# Reshaping a minibinder against a sigma 54 modulation/S30EA-like ribosomal protein

The target, a Pseudomonadota protein or possibly one domain of it: MRIKISTDNSMDGSEGLANAIRDLVQNELTNLEDHISSIEVHLSNPVGGTKGETEKHCMLEARLKGQKPTVVTHTALTAEQAAKGAASKMKSSLGSILGKQGDDHQSIRGDLEG

The starting binder, 85 residues long: SEEEEDEANYPEAEIEEDVKTMKLLLDDYKVNYRRLAASVKAAGGSASEADLRRLAELARDVRRLERIYKGMLKQREKLRAAALQ

A model of the two together, with the target as the first chain:
Amino acid sequence: MRIKISTDNSMDGSEGLANAIRDLVQNELTNLEDHISSIEVHLSNPVGGTKGETEKHCMLEARLKGQKPTVVTHTALTAEQAAKGAASKMKSSLGSILGKQGDDHQSIRGDLEG
Amino acid sequence: SEEEEDEANYPEAEIEEDVKTMKLLLDDYKVNYRRLAASVKAAGGSASEADLRRLAELARDVRRLERIYKGMLKQREKLRAAALQ
Repeated sequence: MRIKISTDNSMDGSEGLANAIRDLVQNELTNLEDHISSIEVHLSNPVGGTKGETEKHCMLEARLKGQKPTVVTHTALTAEQAAKGAASKMKSSLGSILGKQGDDHQSIRGDLEG
Repeated sequence: SEEEEDEANYPEAEIEEDVKTMKLLLDDYKVNYRRLAASVKAAGGSASEADLRRLAELARDVRRLERIYKGMLKQREKLRAAALQ
């Protein structure tokens, strides 16, 4: 599973944020990693500019092996929250696609025992 | 045939919010691209390798985000047409 992180600005060196976002996305999608060929993340992260306190936007594009890509977006007050929310939406979308191809229906019922 | 260039799964229930978010994202990337491009041009031969590399990355990102945004606009129009029937 390849993850490419893109941001709108790299003024602050960018290494820490990109790594944090990569970890968040990897962790959220780890259960699906054998099915995913690639993920691209585009994050708005205005730093040191006129948009310092504005909402952050994240777009995720993920491709299941042999299928067209799936795109989701999420908006939050921090870059990390935007990326985590987008990754959660992607997990749900890809899980639904894989469920129609597989047998995940039994797993859904198991959630009610706790 | 042009539909093949926009092949992607977009969430239909959130299409209006997705279009709005993509526009904001795209506009932000364009502003940052223009700002860096102007800085690189002003520096001439003194532009740093890091800035030149970053400018190329922003250009690629703007092109990709524009393609996705246009795909989402087409999806929204298809959903609107279906709702009018």

The site lies mostly on the target's strands, around His42, Met59 and Val71, with Asp8 in a loop on one side and Lys89 in a helix on the other. The binder meets it with an N-terminal loop and two helices.

Every structure here is computed, and so is every verdict on whether binding rises, falls or holds; nothing is measured. Each round replaces binder residues in the parent, the best design so far.

## The binder's loop and first helix

Will the target be bound less tightly with phenylalanine in place of Glu14 and lysine in place of Ser46?

Prediction: no, more tightly. Phe14 trades a salt bridge to the target's Lys89 for packing against that lysine and Val72, while the binder's Glu17 takes over the bridge. Lys46 makes no lasting contact. The ring may help by covering nonpolar surface, though it is not tested alone. This design becomes the parent.

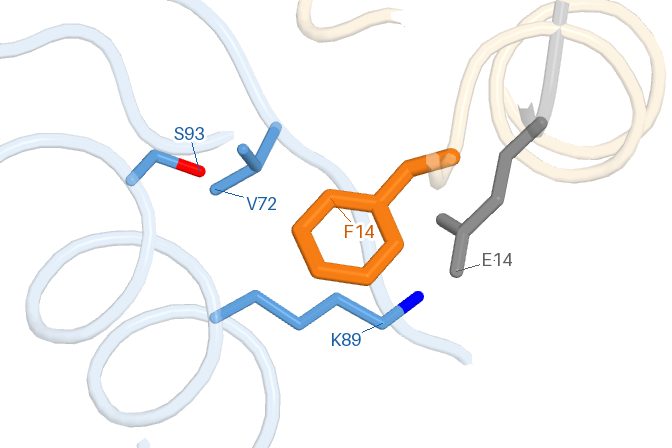
Phenylalanine in place of Glu14 near the target's Val72 and Lys89, with the old side chain gray, the new one orange and target residues blue. Here and below, any dashes link polar atoms that lie close in one sampled model; the discussion ignores those that don't recur across predictions.

How do histidine in place of Pro11 and tyrosine in place of Asp28 rate for affinity?

Prediction: negative, most likely. Tyr28 removes a negative charge beside the target's Asp8 and hydrogen-bonds to it instead. But His11 leaves the target's Thr70 and Val72, where the proline rests, for Ser93. Losing that loop support may outweigh any gain. The parent stays.

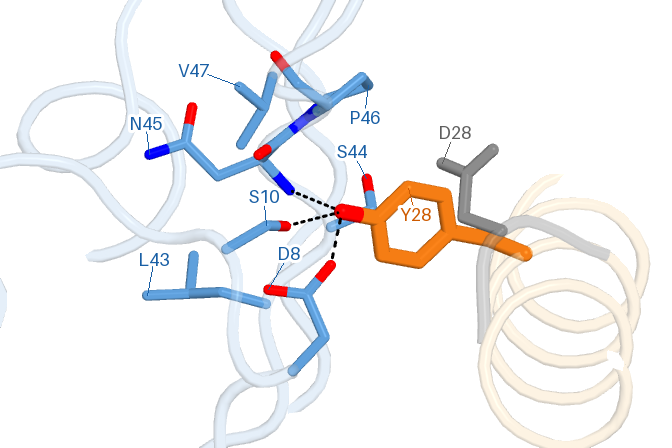
Tyrosine in place of Asp28, with the target's Asp8, Ser44, Asn45 and Pro46.

Would glutamate in place of Asp18 and phenylalanine in place of Tyr29 make binding worse or better?

Prediction: neither. Glu18 keeps the hydrogen bonds to the target's Thr73 and reaches Lys89, but leaves Val72. Phe29, lacking a hydroxyl, gives up hydrogen bonds to the target's backbone and settles against His42 and Leu43. Gains and losses may cancel, and neither replacement is kept.

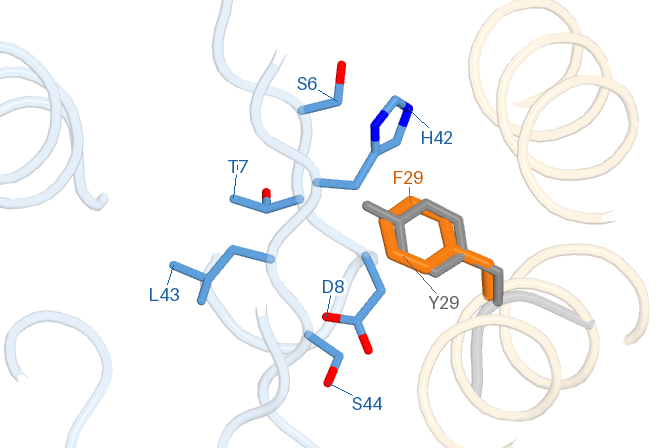
Phenylalanine in place of Tyr29 among the target's Thr7, Asp8, His42 and Leu43.

Is asparagine in place of Asp28, with phenylalanine in place of Tyr29, favourable or unfavourable?

Prediction: favourable. Asn28 keeps the hydrogen bond to the target's Ser44 without a charge to repel Asp8, and Phe29 packs as in the previous round. Since that round brings no gain, relief of the repulsion is a plausible explanation, although Glu18 could have masked a benefit from the ring. Both replacements pass into the new parent.

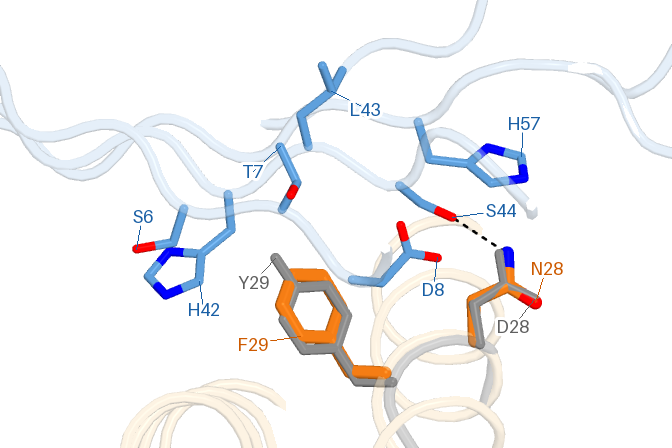
Asparagine in place of Asp28 and phenylalanine in place of Tyr29, near the target's Asp8, His42 and Ser44.

What happens to the interaction with proline in place of Glu5, valine in place of Asp6, glutamine in place of Glu57 and valine in place of Leu79?

Prediction: it tightens. Val6 only grazes the target's Pro69, as the aspartate grazes Lys68, and the other three make no steady contact. Elsewhere, the binder's Asn9 gains the target's Ile97, and Leu25 gains His42 and Cys58. The replaced residues' contacts do not explain the gain; a stiffer loop or reduced negative charge might. All four are carried forward.

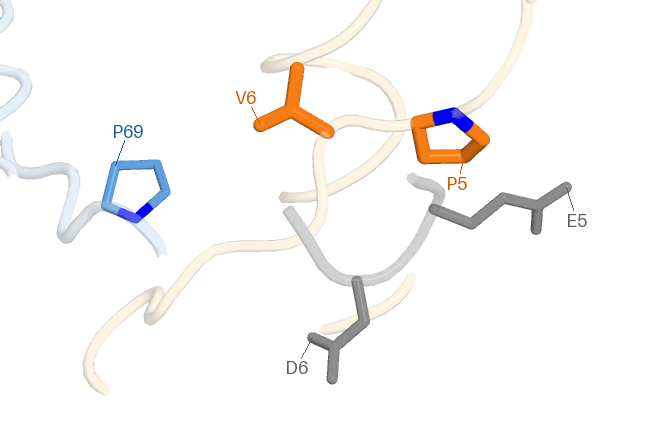
Valine in place of Asp6 and proline in place of Glu5 near the target's Pro69, with the old binder laid onto the new pose.

## Along the target's strands

How do histidine in place of Tyr10 and leucine in place of Asp18 rate as modifications?

Prediction: very harmful, most likely. His10 loses the tyrosine's packing on the target's Val71. Leu18 still touches the target's Val72 and Thr73 but cannot supply the aspartate's hydrogen bonds. The pose shifts, and the binder's Asn9 loses its backbone bond to the target's Pro69. Either replacement could be loosening the loop, and both are dropped.

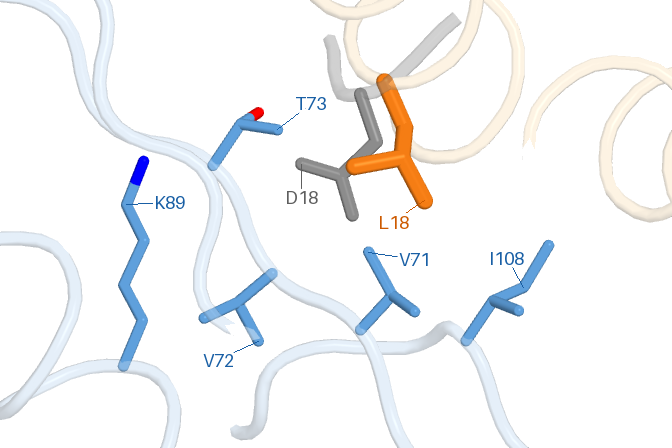
Leucine in place of Asp18 beside the target's Val72 and Thr73.

Will binding be less tight with leucine in place of both Phe29 and Asn32, glycine in place of Arg54 and glutamine in place of Met72?

Prediction: yes, less tight. The smaller Leu29 only brushes the target's Asp8, abandoning Thr7, His42 and Leu43. Leu32 reaches the target's Val47, but the backbone hydrogen bonds made by Asn32 and Arg54 disappear. Position 72 stays peripheral. Lost packing and lost bonds may both count, and the parent stands.

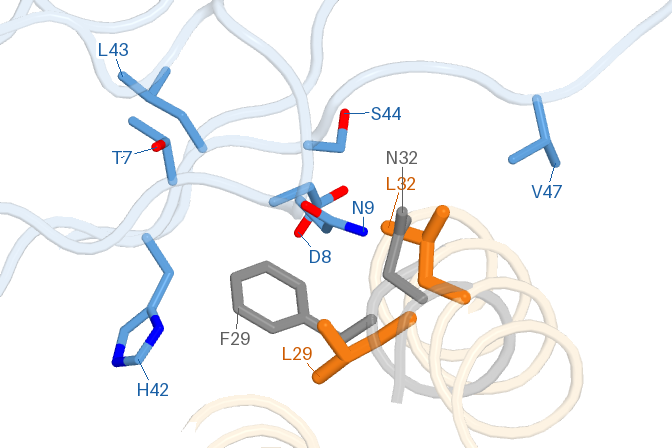
Leucine in place of Phe29 and of Asn32, with the target's Asp8, His42, Leu43 and Val47.

Are glutamate in place of Phe14 and serine in place of Leu24 positive, negative or null for affinity?

Prediction: null, most likely. Glu14 reclaims the salt bridge to the target's Lys89 from the binder's Glu17, and Ser24 still touches the target's His57. The ring at 14 thus looks dispensable in this parent, despite the first round. The parent is unchanged.

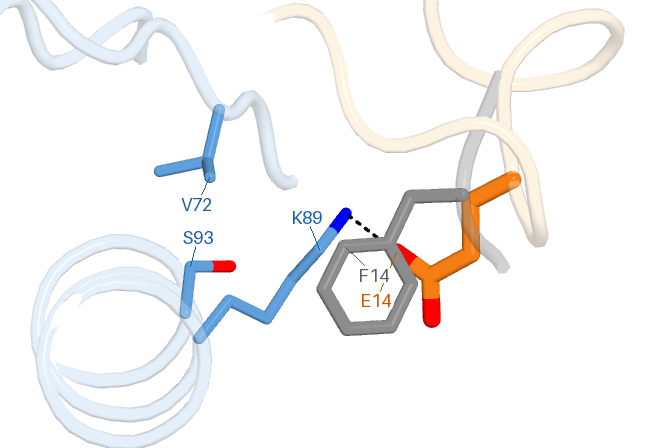
Glutamate in place of Phe14 near the target's Val72 and Lys89.

Would arginine in place of Leu25 and methionine in place of Leu65 make a worse binder or a better one?

Prediction: worse. Both leucines press on the target's His42 and Met59. Arg25 keeps the target's His57 and hydrogen-bonds to Ser44 but gives up that patch, and Met65 makes no steady contact. A polar bond seems poor payment for hydrophobic packing here, so the leucines stay.

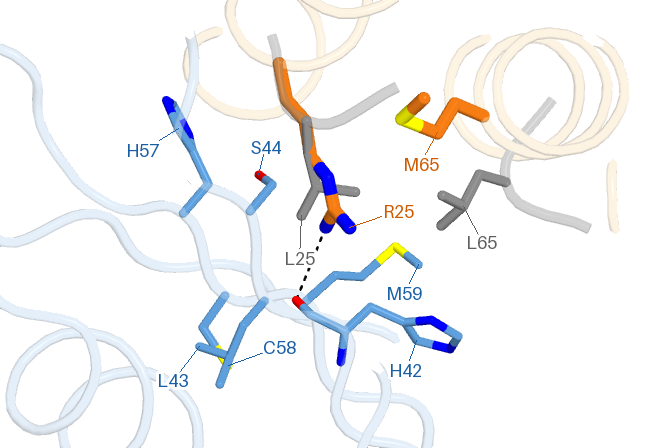
Arginine in place of Leu25 and methionine in place of Leu65, facing the target's His42, Ser44, His57 and Met59.

Is it favourable to put arginine in place of both Ala8 and Leu58, glutamate in place of Tyr10 and phenylalanine in place of Ile68?

Prediction: strongly unfavourable. Arg8 and Glu10 lose their predecessors' packing on the target's Pro69 and Val71, and the binder's Asn9 loses its backbone bond to Val71. Arg58 remains marginal, while Phe68 extends from the target's Met59 to Glu61 and Val71. The loosened loop looks the likeliest cause. Nothing is kept.

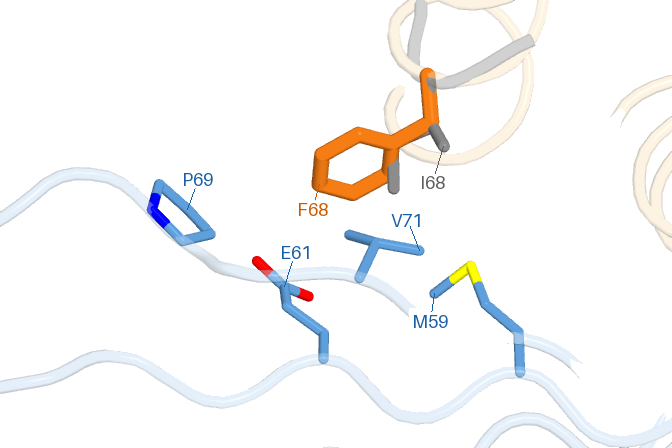
Phenylalanine in place of Ile68 over the target's Met59, Glu61 and Val71.

## The rim of the interface

What do serine in place of Glu17 and lysine in place of Arg64 do to the interaction?

Prediction: nothing notable; it holds. Ser17 forfeits the salt bridge to the target's Lys89. Lys64 keeps the bridge to the target's Glu61, adds Glu40 and no longer crowds the like-charged Arg63. These effects may offset, or each may be small, as exposed salt bridges often are. The parent remains.

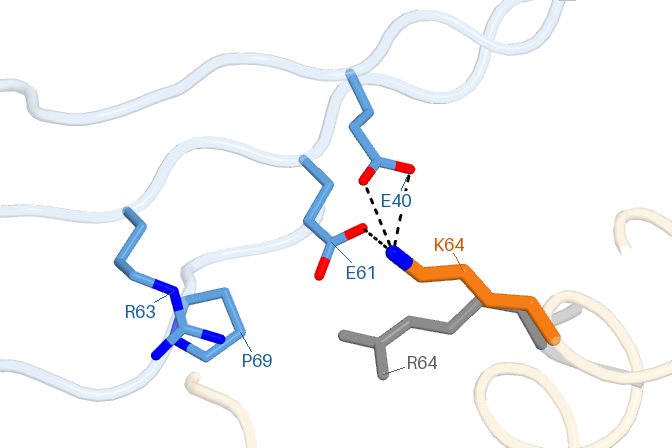
Lysine in place of Arg64 near the target's Glu40, Glu61 and Arg63.

How should we rate methionine in place of Glu17, glycine in place of both Asn28 and Asn32, and phenylalanine in place of Ile68?

Prediction: neutral, most likely. The bridge to the target's Lys89 goes again, as do the asparagines' hydrogen bonds to Ser44 and Asp8. Phe68 spreads across the target's Met59, Glu61 and Val71, perhaps compensating. Its tolerance here points to its companions as the cause of the earlier large loss. The parent carries on.

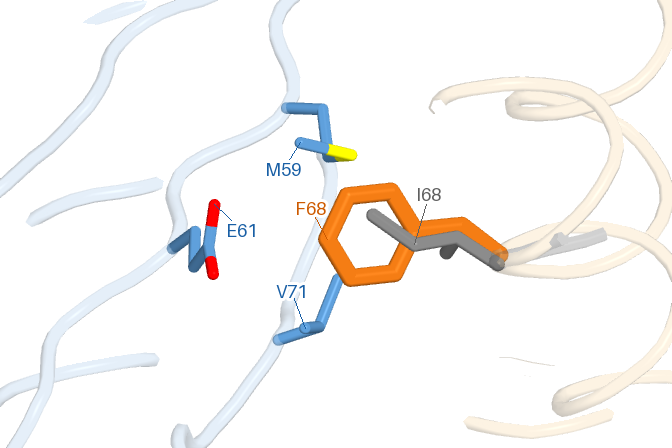
Phenylalanine in place of Ile68, with the target's Met59, Glu61 and Val71.

## The loop and its neighbours

Will the target be held less tightly with lysine in place of Pro11 and asparagine in place of Asp18?

Prediction: yes, far less tightly. Lys11 lets go of the target's Thr70 and Val72. Asn18 keeps a hydrogen bond to the side chain of the target's Thr73 but not to its backbone, where a carboxylate may be the better acceptor. The binder's Ala8 and Asn9 also lose the target's Pro69. Either replacement could be responsible, and neither is kept.

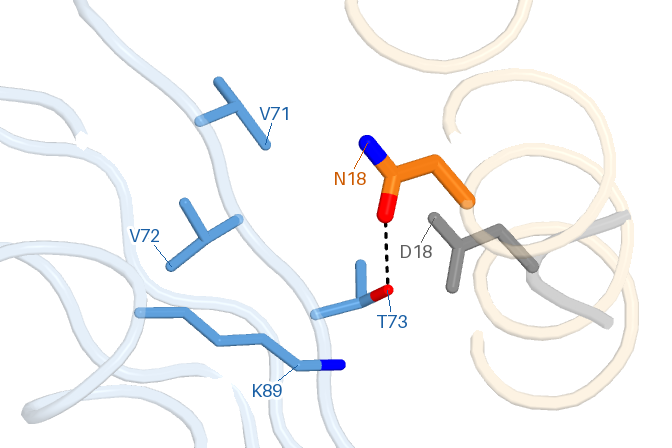
Asparagine in place of Asp18 beside the target's Val72 and Thr73.

How do aspartate in place of Glu7 and leucine in place of Phe14 rate for affinity?

Prediction: null, most likely. Asp7 turns a glancing contact with the target's Lys68 into a salt bridge, and Leu14 covers Val72 and Lys89 much as the ring does. Position 14 again appears accommodating. The parent is retained.

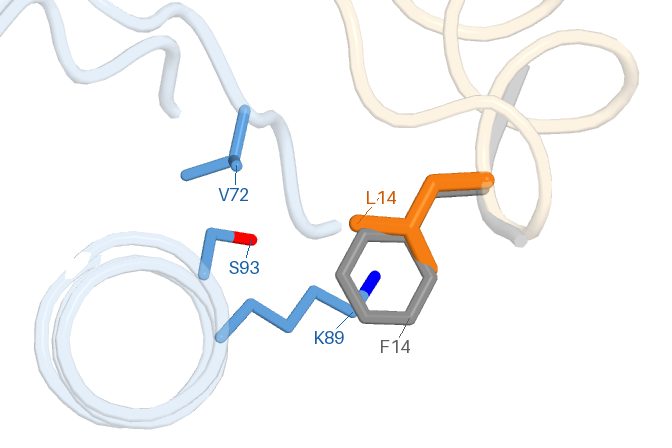
Leucine in place of Phe14 against the target's Val72 and Lys89.

Would binding be worse or better with proline in place of Ala8, serine in place of Pro11, methionine in place of Arg54 and tyrosine in place of Arg64?

Prediction: much worse. Pro8 adds packing on the target's Val71, and Tyr64 trades its salt bridge with Glu61 for a hydrogen bond and packing on His42 and Met59. But Ser11 loses the target's Thr70 and Val72, and Met54 cannot bond to the backbone of Thr7 and Asn9. Those losses probably dominate, and the parent stays.

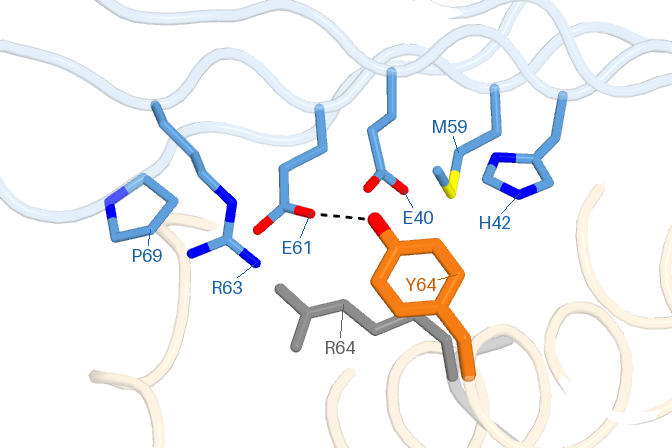
Tyrosine in place of Arg64 near the target's His42, Met59 and Glu61.

Is it favourable or unfavourable to put tyrosine in place of both Glu7 and Phe14, leucine in place of Ala8 and tryptophan in place of Met22?

Prediction: strongly unfavourable, with no reliable bound arrangement emerging. In the parent, Ala8 rests on the target's Pro69 and Met22 on Met59. Bulkier side chains might not fit there, but without trustworthy contacts that is a guess. All four are dropped.

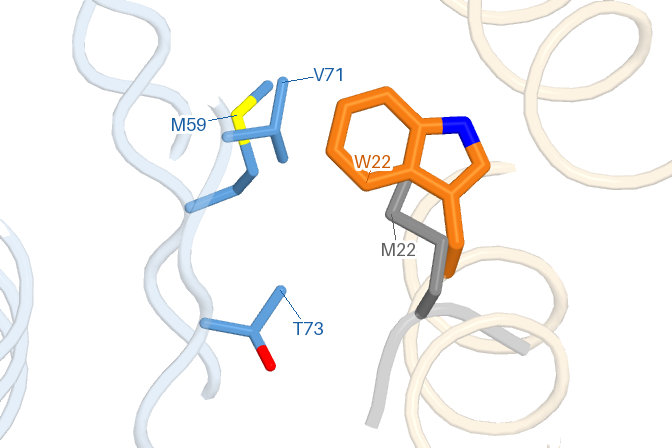
Tryptophan in place of Met22, with the target's Met59, Val71 and Thr73.

## What this target wants

The best design overall comes from the fifth round and carries Pro5, Val6, Phe14, Asn28, Phe29, Lys46, Gln57 and Val79. It is predicted to bind far better than the start, with a confidently modelled interface.

Its sequence: SEEEPVEANYPEAFIEEDVKTMKLLLDNFKVNYRRLAASVKAAGGKASEADLRRLAQLARDVRRLERIYKGMLKQREKVRAAALQ

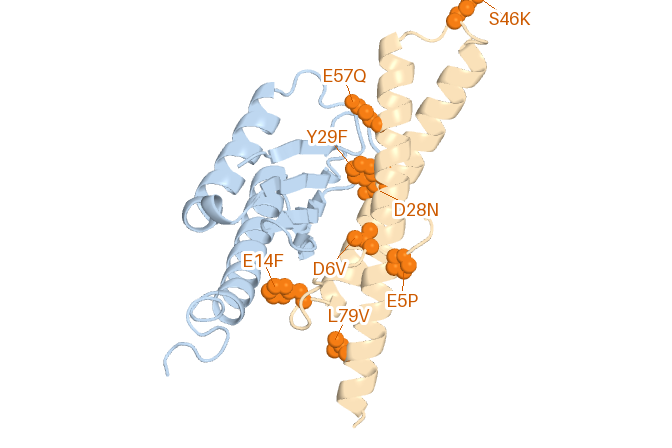
The final complex, with the target pale blue, the binder pale orange and side chains that differ from the start as orange spheres.

The predictions favor a binder loop laid along the target's Pro69 to Val72, with a small Ala8, backbone pairing from Asn9, and packing from Tyr10 and Pro11. Position 18 seems to want a carboxylate for the target's Thr73. Every variant that changes Ala8, Tyr10 or Pro11, or removes that acid, fares worse, though always alongside other replacements.

In the helices, the predictions favor hydrophobic Met22, Leu25, Leu65 and Ile68 around the target's Met59, an aromatic ring at 29, an uncharged residue such as asparagine at 28, and Arg54 reaching the target's backbone. Binder positions 14, 17, 24 and 68 allow some variety. The things to avoid appear to be charge in the hydrophobic patch, an acid beside the target's Asp8, and anything that lifts the loop off the target's strand.